# Designing a minibinder against a Rubritalea rhodanese domain protein

The target was a rhodanese domain-containing protein from Rubritalea, possibly just one domain of the full protein. The site combined a helix bearing charged and aromatic side chains with the target's C-terminal end, where another helix ran into a short tail.

Target sequence: MKTISVISILIGGAVTSSCTSSLSELDKSDAESSATQVKEKQVAESAGAEKETAAPVVVSELPIEKVFELQQTGSILLIDTRSPIFYKLGHIDGAYSLPLKSFDKNFESSRSTLDAAVTKGKKIVIYCQSEKCPDSLKMARSLAKSGYKVSVFKGGWELWKMSGL

Starting binder, 66 residues: DEQIIPVLRRALEVGEKARRRPAKSRRNIRVFLMRFYEKYRESKNPELRRLAEELRRYVEELERSQ

Co-folded model of the target and the binder:
Amino acid sequence: MKTISVISILIGGAVTSSCTSSLSELDKSDAESSATQVKEKQVAESAGAEKETAAPVVVSELPIEKVFELQQTGSILLIDTRSPIFYKLGHIDGAYSLPLKSFDKNFESSRSTLDAAVTKGKKIVIYCQSEKCPDSLKMARSLAKSGYKVSVFKGGWELWKMSGL
Amino acid sequence: DEQIIPVLRRALEVGEKARRRPAKSRRNIRVFLMRFYEKYRESKNPELRRLAEELRRYVEELERSQ
């Protein structure tokens, strides 16, 4: 009888996506347990391969099970970079909509949400449609340039949905 | 540790529902559950160890359905 409460997870019906959808995984990061985020930090350091773009950008990647754990414990602010139409059709439960294409317009109004997450010790994690969608990394770089420590969930909406979450 | 118990219970629900999903989805779910099992299989908290053992059963079931 308890299976009843599974619920909502499935804002289900969401079906369309603009990013090319194709599944491919290449990440292998499990330092979550040991790192408690203290050690793997530097990964972003070398990844600052973004041409000396100013300050070194701190961006790391999180695997789906870590994102799930953080989501279930209320310790995450998920940022959905997809267009509002795709967000409405289906998104990771609790995700905040901040489309990359309207970042310049919406960033300042989103600061209070981002700052609240930082104050509460939540991890800010950014995703888009799939691993082939570059928008999550682009958003992560923009947020990092503004001083936020962020991570990317590369599998995105497609991996989340494919995993039955 | 108390915060993690509901996480593992939710993962068990994902494993239960996996039976009805396509093969690609079941493969992803198996990997997902295995990572939780490996993380908590030796937890000092006996309830977490018990839940992790339940996760292992789903992993084995999904392997057989591959």
């Amino acid at each position: 009888m308890k299976t009843i409460s599974v619920i909502s997870i499935l804002i289900g019906g969401a079906v369309t996506s603009s990013c090319t959808s194709s599944l491919s995984e290449l990440d292998k990061s499990d330092a979550e347990s040991s790192a408690t985020q203290v050690k793997e930090k530097q990964v972003a350091e070398s990844a600052g391969a973004e041409k000396e773009t100013a300050a070194p950008v701190v961006v790391s990647e999180l695997p789906i099970e870590k994102v799930f754990e953080l989501q279930q414990t209320g310790s995450i602010l998920l940022i959905d970079t997809r267009s509002p139409i795709f967000y409405k059709l289906g998104h990771i439960d609790g995700a905040y909509s901040l489309p990359l294409k309207s970042f310049d317009k919406n960033f300042e109004s989103s600061r209070s949400t981002l700052d609240a997450a930082v104050t509460k010790g939540k991890k800010i994690v950014i995703y888009c449609q799939s691993e082939k969608c570059p928008d999550s990394l682009k958003m992560a770089r923009s947020l990092a340039k503004s001083g936020y420590k962020v991570s990317v969930f590369k599998g995105g909406w497609e991996l989340w949905k494919m995993s039955g979450l | 540790d108390e915060q993690i118990i509901p996480v593992l219970r939710r993962a068990l629900e994902v494993g239960e529902k996996a039976r009805r999903r396509p093969a690609k989805s079941r493969r992803n779910i198996r990997v997902f559950l295995m990572r939780f099992y490996e993380k908590y299989r030796e937890s000092k908290n006996p309830e977490l160890r018990r839940l992790a053992e339940e996760l292992r059963r789903y992993v084995e079931e999904l392997e057989r359905s591959q």

Nothing was measured in a lab, so the structures and the verdict on each change were all computed predictions.

At the start, binder helix 1 laid I4, V7 and R10 against the target's F68, E69 and Q72, and V14 against target L165. The binder's loop residue R21, with S25 and I29 of helix 2, met the target stretch from K161 to G164. Further along helix 2, F32, R35, F36, K39 and Y40 faced target E65, K66, F68 and E69, with F32 also reaching L165.

## Helix 2 and the target's charged face

The first step combined R35E and F36Q. Binder R35 had formed a salt bridge with target E65, while F36 had rested on target E65, F68 and E69. When the pair was modeled, the complex was severely destabilized, and the starting design remained the current lead.

The variant could not be placed on the target reliably, so its contacts were unknown. Putting an acid opposite E65 and a polar amide against F68 could each have hurt, but the step did not separate them.

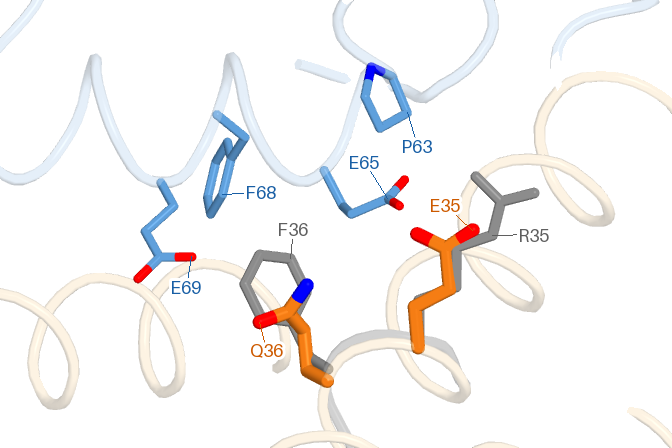
R35E and F36Q laid onto the earlier design's pose near target P63, E65, F68 and E69, with old side chains gray, new ones orange and target residues blue. Each close-up shows one of several predicted models, with close polar atoms joined by dashes; the discussion ignores those that don't recur across predictions.

Next came I29T and K39E. Binder I29 had leaned on target S163, and K39 had paired with target E69 while sitting near the positive K66. Predicted binding improved, and this variant became the current lead.

T29 hydrogen-bonded to the backbone of target S163, which isoleucine's side chain could not do. E39 formed a salt bridge with target K66 but sat near E69, so it still faced both attraction and repulsion. Elsewhere, binder K24 and N28 picked up target M162 and S163 respectively, and R21 lost target G164. The new hydrogen bond was a plausible source of the gain, though neither change was made alone here.

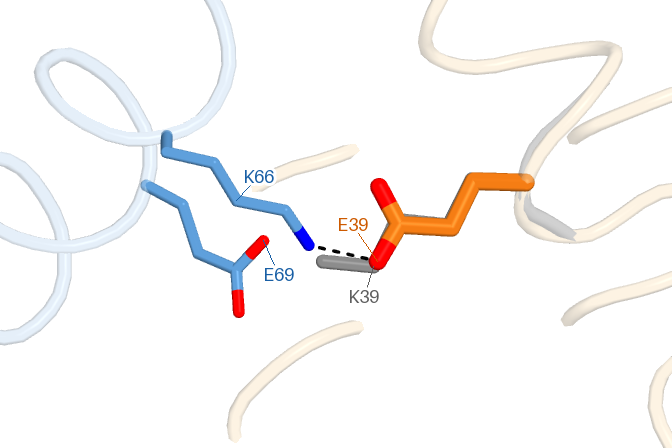
K39E beside target K66 and E69, with the old binder laid onto the new pose.

## Around target M162

A23R changed a helix 2 alanine that had made no consistent contact with the target. From what the model said, it likely had no effect on binding, and it was not kept. The arginine found no lasting partner either, which suggested that this position lay outside the interface.

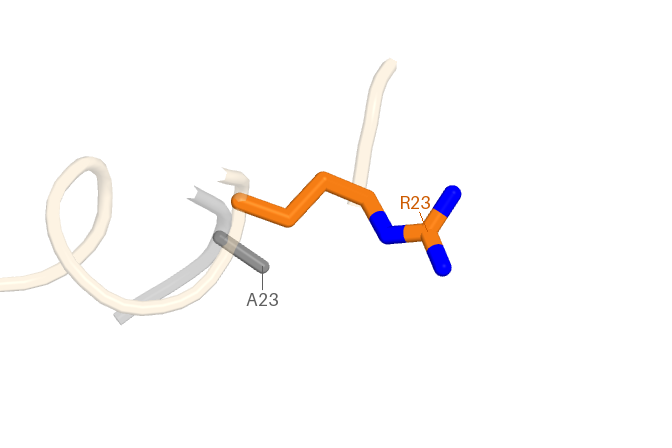
A23R, with the old binder laid onto the new pose and no target residue near enough to draw.

S25A replaced a binder serine that had both lain against target M162 and hydrogen-bonded to its backbone. In the model, the complex was strongly destabilized, so S25 stayed.

Alanine only grazed M162. It had neither a hydroxyl for the hydrogen bond nor the reach to compensate by packing, which probably left this end of the helix poorly anchored.

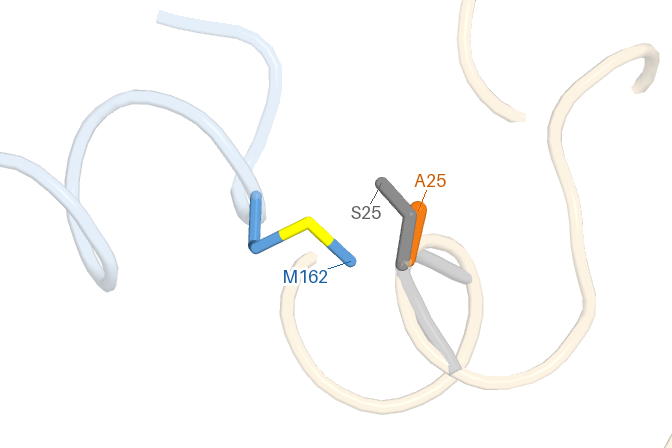
S25A next to target M162, with the old binder laid onto the new pose.

K24R and N28Y were tried together. Binder K24 had touched target M162, and N28 had touched M162 and S163. Binding was predicted to improve, and both changes joined the current lead.

R24 kept the contact with target M162, while Y28 covered M162 and S163 and extended to L159. A broad ring can bury leucine and methionine surface better than a small amide, so the tyrosine offered the more obvious explanation, but a contribution from R24 could not be excluded.

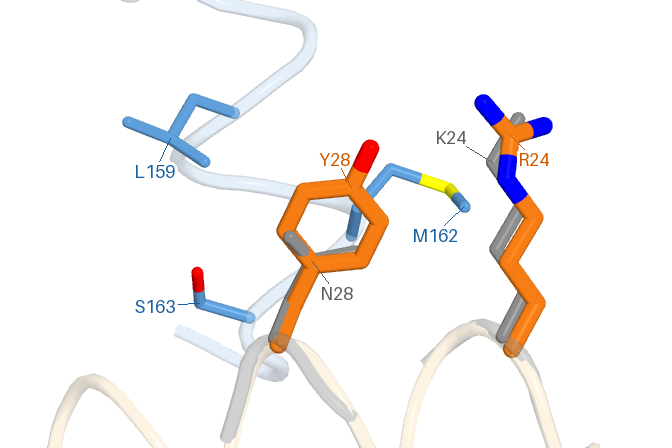
N28Y and K24R with target L159, M162 and S163.

## Along the contact face of helix 2

The next step paired Y28F with Y40E. Binder Y28 had lain across target L159, M162 and S163, and Y40 had hydrogen-bonded to target E69. According to the model, the pair likely diminished binding, and it was dropped.

F28 kept the tyrosine's neighbors, whereas E40 made no stable contact. The binder also shifted, bringing its E39 near target E65 and taking V7 off target Q72. I would suspect the extra acid beside an already acidic surface, although the missing hydroxyl at position 28 might also have mattered.

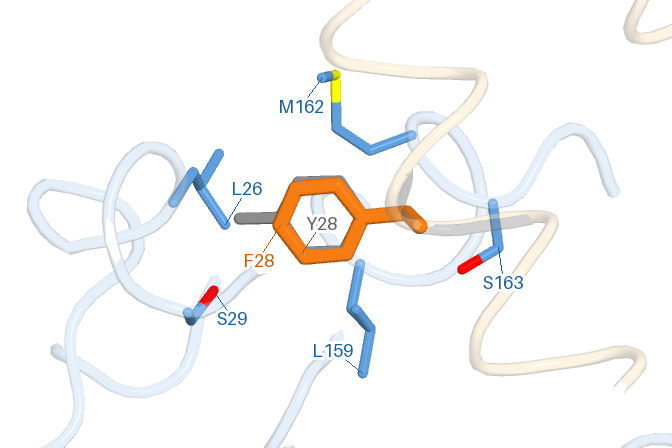
Y28F near target L159, M162 and S163, with the old binder laid onto the new pose.

F36L changed a binder ring that, in the current lead, had sat against target E65 and F68. When it was modeled, the complex was stabilized, and L36 was carried forward.

Leucine touched the same target residues, and binder A11 now reached F68 as well. The smaller side chain probably let helix 1 settle closer while keeping the patch hydrophobic, a case of fit counting for more than bulk.

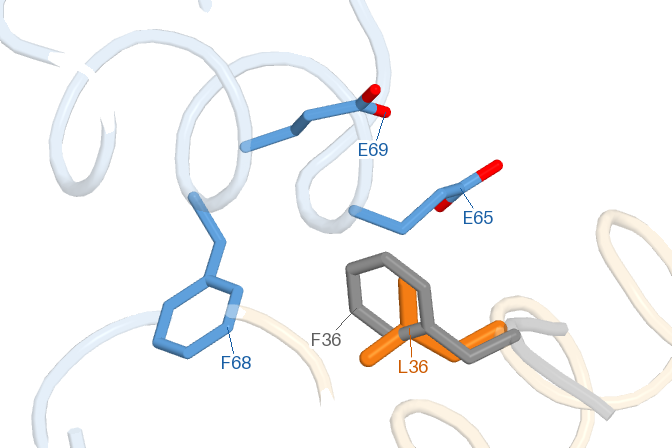
F36L with target E65, F68 and E69.

L36F and E39K then restored two starting residues. Binder L36 had contacted target E65 and F68, and E39 had bridged to target K66 while lying near E69. Predicted binding worsened sharply, leaving the current lead in place.

F36 met the same partners as leucine, but binder A11 lost target F68. K39 paired with target E69 and sat near K66. The loss at A11 fitted the idea that phenylalanine held helix 1 away, though this step alone could not divide the blame.

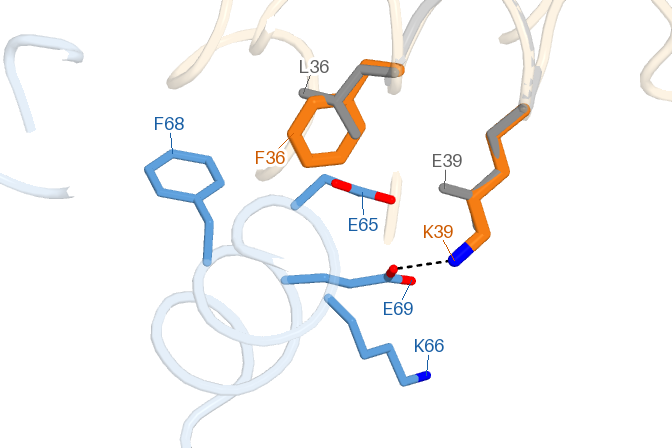
L36F and E39K with target E65, K66, F68 and E69, the old binder laid onto the new pose.

R21Y came with L36H. Binder R21 had hydrogen-bonded from the loop to the backbone of target K161, while L36 had nestled against target E65 and F68. The model indicated that the pair likely weakened binding a great deal, and neither change was kept.

Y21 instead lay against target G164 and hydrogen-bonded to its backbone. H36 retained only E65, and binder A11 also came off target F68. A polar ring was probably a poor cover for F68, but the altered loop contact was another possible cost.

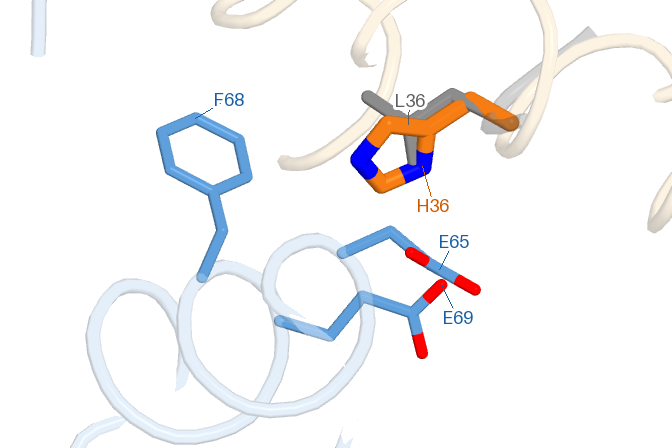
L36H with target E65, F68 and E69.

Y40K replaced the binder tyrosine that had hydrogen-bonded to target E69. The modeled complex was essentially unaffected, and the current lead kept Y40.

K40 formed a salt bridge with the same glutamate, while binder E39 pressed against target K66 and came near E65. One polar interaction with E69 apparently stood in for another.

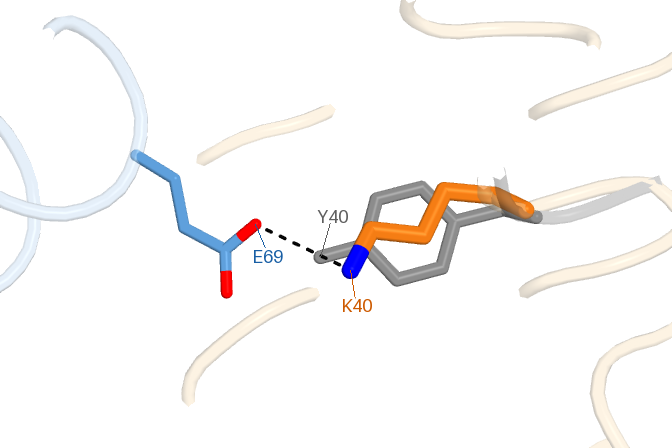
Y40K beside target E69, with the old binder laid onto the new pose.

## The nonpolar surfaces at target F68, L159 and L165

Y28W and L36N followed. Binder Y28 had covered target L159, M162 and S163, and L36 had covered target E65 and F68. Binding was predicted to worsen greatly, and the variant was set aside.

No dependable arrangement of the complex emerged, so contacts could not explain the result. Asparagine may have been too polar for F68, tryptophan too bulky for its patch, or both.

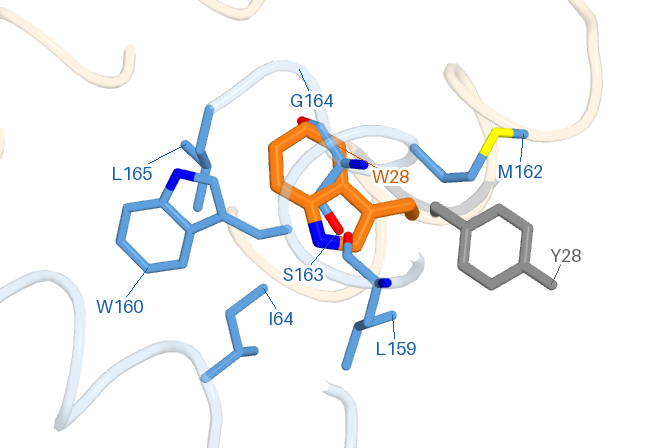
Y28W laid onto the earlier design's pose, near target residues including L159, W160, M162 and S163.

Another step joined V14R to L36Y. Binder V14 had rested on target L165, and L36 on target E65 and F68. Going by the model, these changes likely reduced binding substantially, so the current lead stood.

R14 still touched L165, and Y36 kept leucine's partners while adding a hydrogen bond to the backbone of target E65. Binder E39 also moved clear of target E69. However, V7 lost target Q72 and A11 lost target F68. Either larger side chain could have pried helix 1 away, outweighing the added bond.

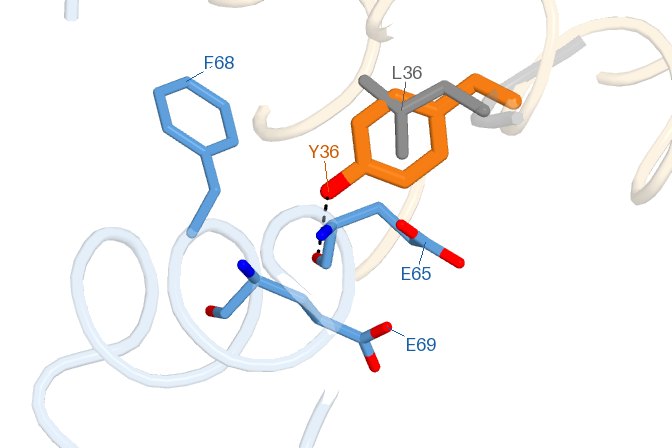
L36Y with target E65, F68 and E69.

V14A and Y40L altered the binder valine that had contacted target L165 and the tyrosine that had bonded to target E69. When they were modeled, the complex was heavily destabilized, and both were discarded.

A14 merely brushed target S163, G164 and L165, and L40 had no consistent partner. The binder moved, so that its E39 leaned on target K66 and L36 lost target E65 and F68. Weakening separate supports at once may have let the central packing slip.

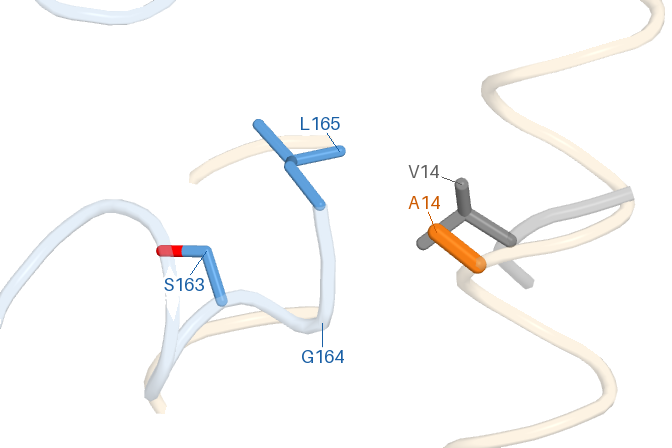
V14A near target S163, G164 and L165, with the old binder laid onto the new pose.

## Between target K66 and E69

E39K was then made alone. Binder E39 had formed a salt bridge with target K66 while sitting close to the negative E69. Predicted binding held, and E39 stayed in the current lead.

K39 lay against target E69 and paired with it, at the price of approaching K66. With opposite charges side by side on the target, either sign seemed to get a similar bargain. In hindsight, that pointed toward I29T for the earlier gain and L36F for the earlier loss, though the surrounding binder residues differed in those steps.

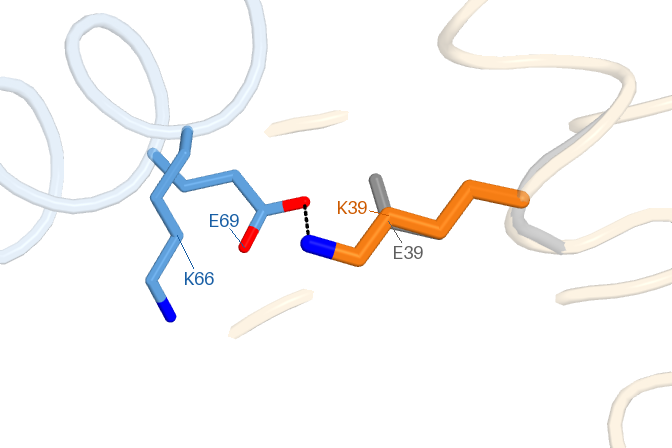
E39K beside target K66 and E69, with the old binder laid onto the new pose.

## The target's C-terminal stretch

S25H replaced the binder serine that had hydrogen-bonded to the backbone of target M162. By the model's account, it likely made no real difference to binding, and it was not adopted.

Histidine lost the hydrogen bond but packed against M162. Taken with the alanine result, this suggested that position 25 needed a firm contact there, which either bonding or packing could supply.

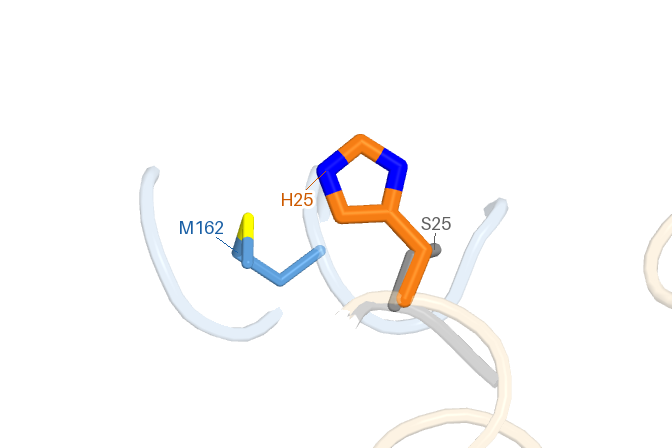
S25H next to target M162.

S25V was combined with F32M. Binder S25 had bonded to the backbone of target M162, and F32 had spanned target I64, E65, F68 and L165. With both changes modeled, the complex was destabilized, and the current lead was retained.

V25 only skimmed target M162 and G164, and binder R21 lost its hydrogen bond to target K161. M32 kept all of phenylalanine's partners. Valine's weak contact resembled alanine's, but a flexible methionine might also have filled the central space less well than a ring.

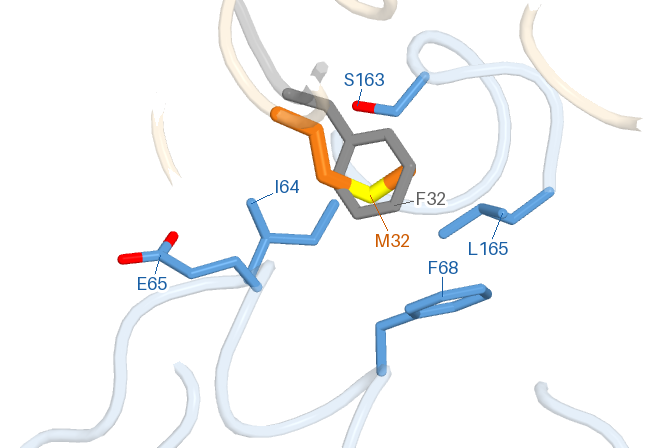
F32M with target I64, E65, F68, S163 and L165.

## The whole interface

The best design overall carried K24R, N28Y, I29T, F36L and K39E. It was predicted to bind far better than the starting design, with a confidently modeled interface.

Final sequence: DEQIIPVLRRALEVGEKARRRPARSRRYTRVFLMRLYEEYRESKNPELRRLAEELRRYVEELERSQ

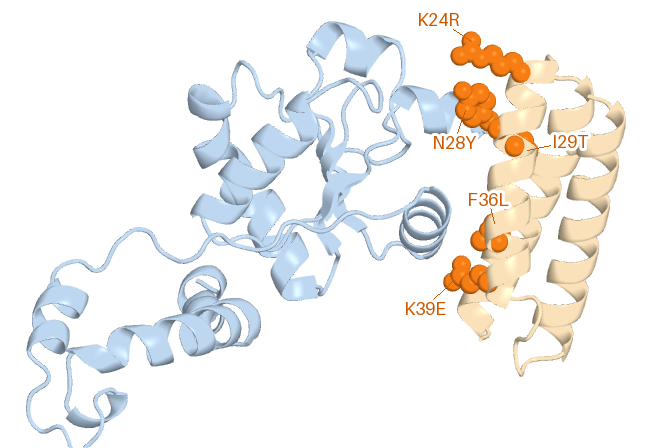
The final complex, with the target pale blue, the binder pale orange and side chains that differ from the start as orange spheres.

The predictions favored a snug hydrophobic center over target F68 and L165, built from binder V7, A11, V14, F32 and L36. Leucine's advantage over phenylalanine at position 36 was the cleanest evidence, while support for V14 and F32 came only from paired changes. Around target L159 to S163, the favored binder had tyrosine at 28, threonine at 29 and arginine at 24, all introduced in pairs, with R21 bonded to the target backbone. Position 25 needed a side chain that engaged target M162, as serine or histidine did.

On the charged face, the favored design kept binder R35 opposite target E65. Position 39 accepted glutamate or lysine, and position 40 accepted tyrosine or lysine as a partner for target E69. The clearest thing to avoid was alanine at binder position 25. With the caution due to paired changes, the predictions also argued against polar or bulky residues at 36, acids at 35 or 40, leucine at 40, and much larger or smaller side chains at 14.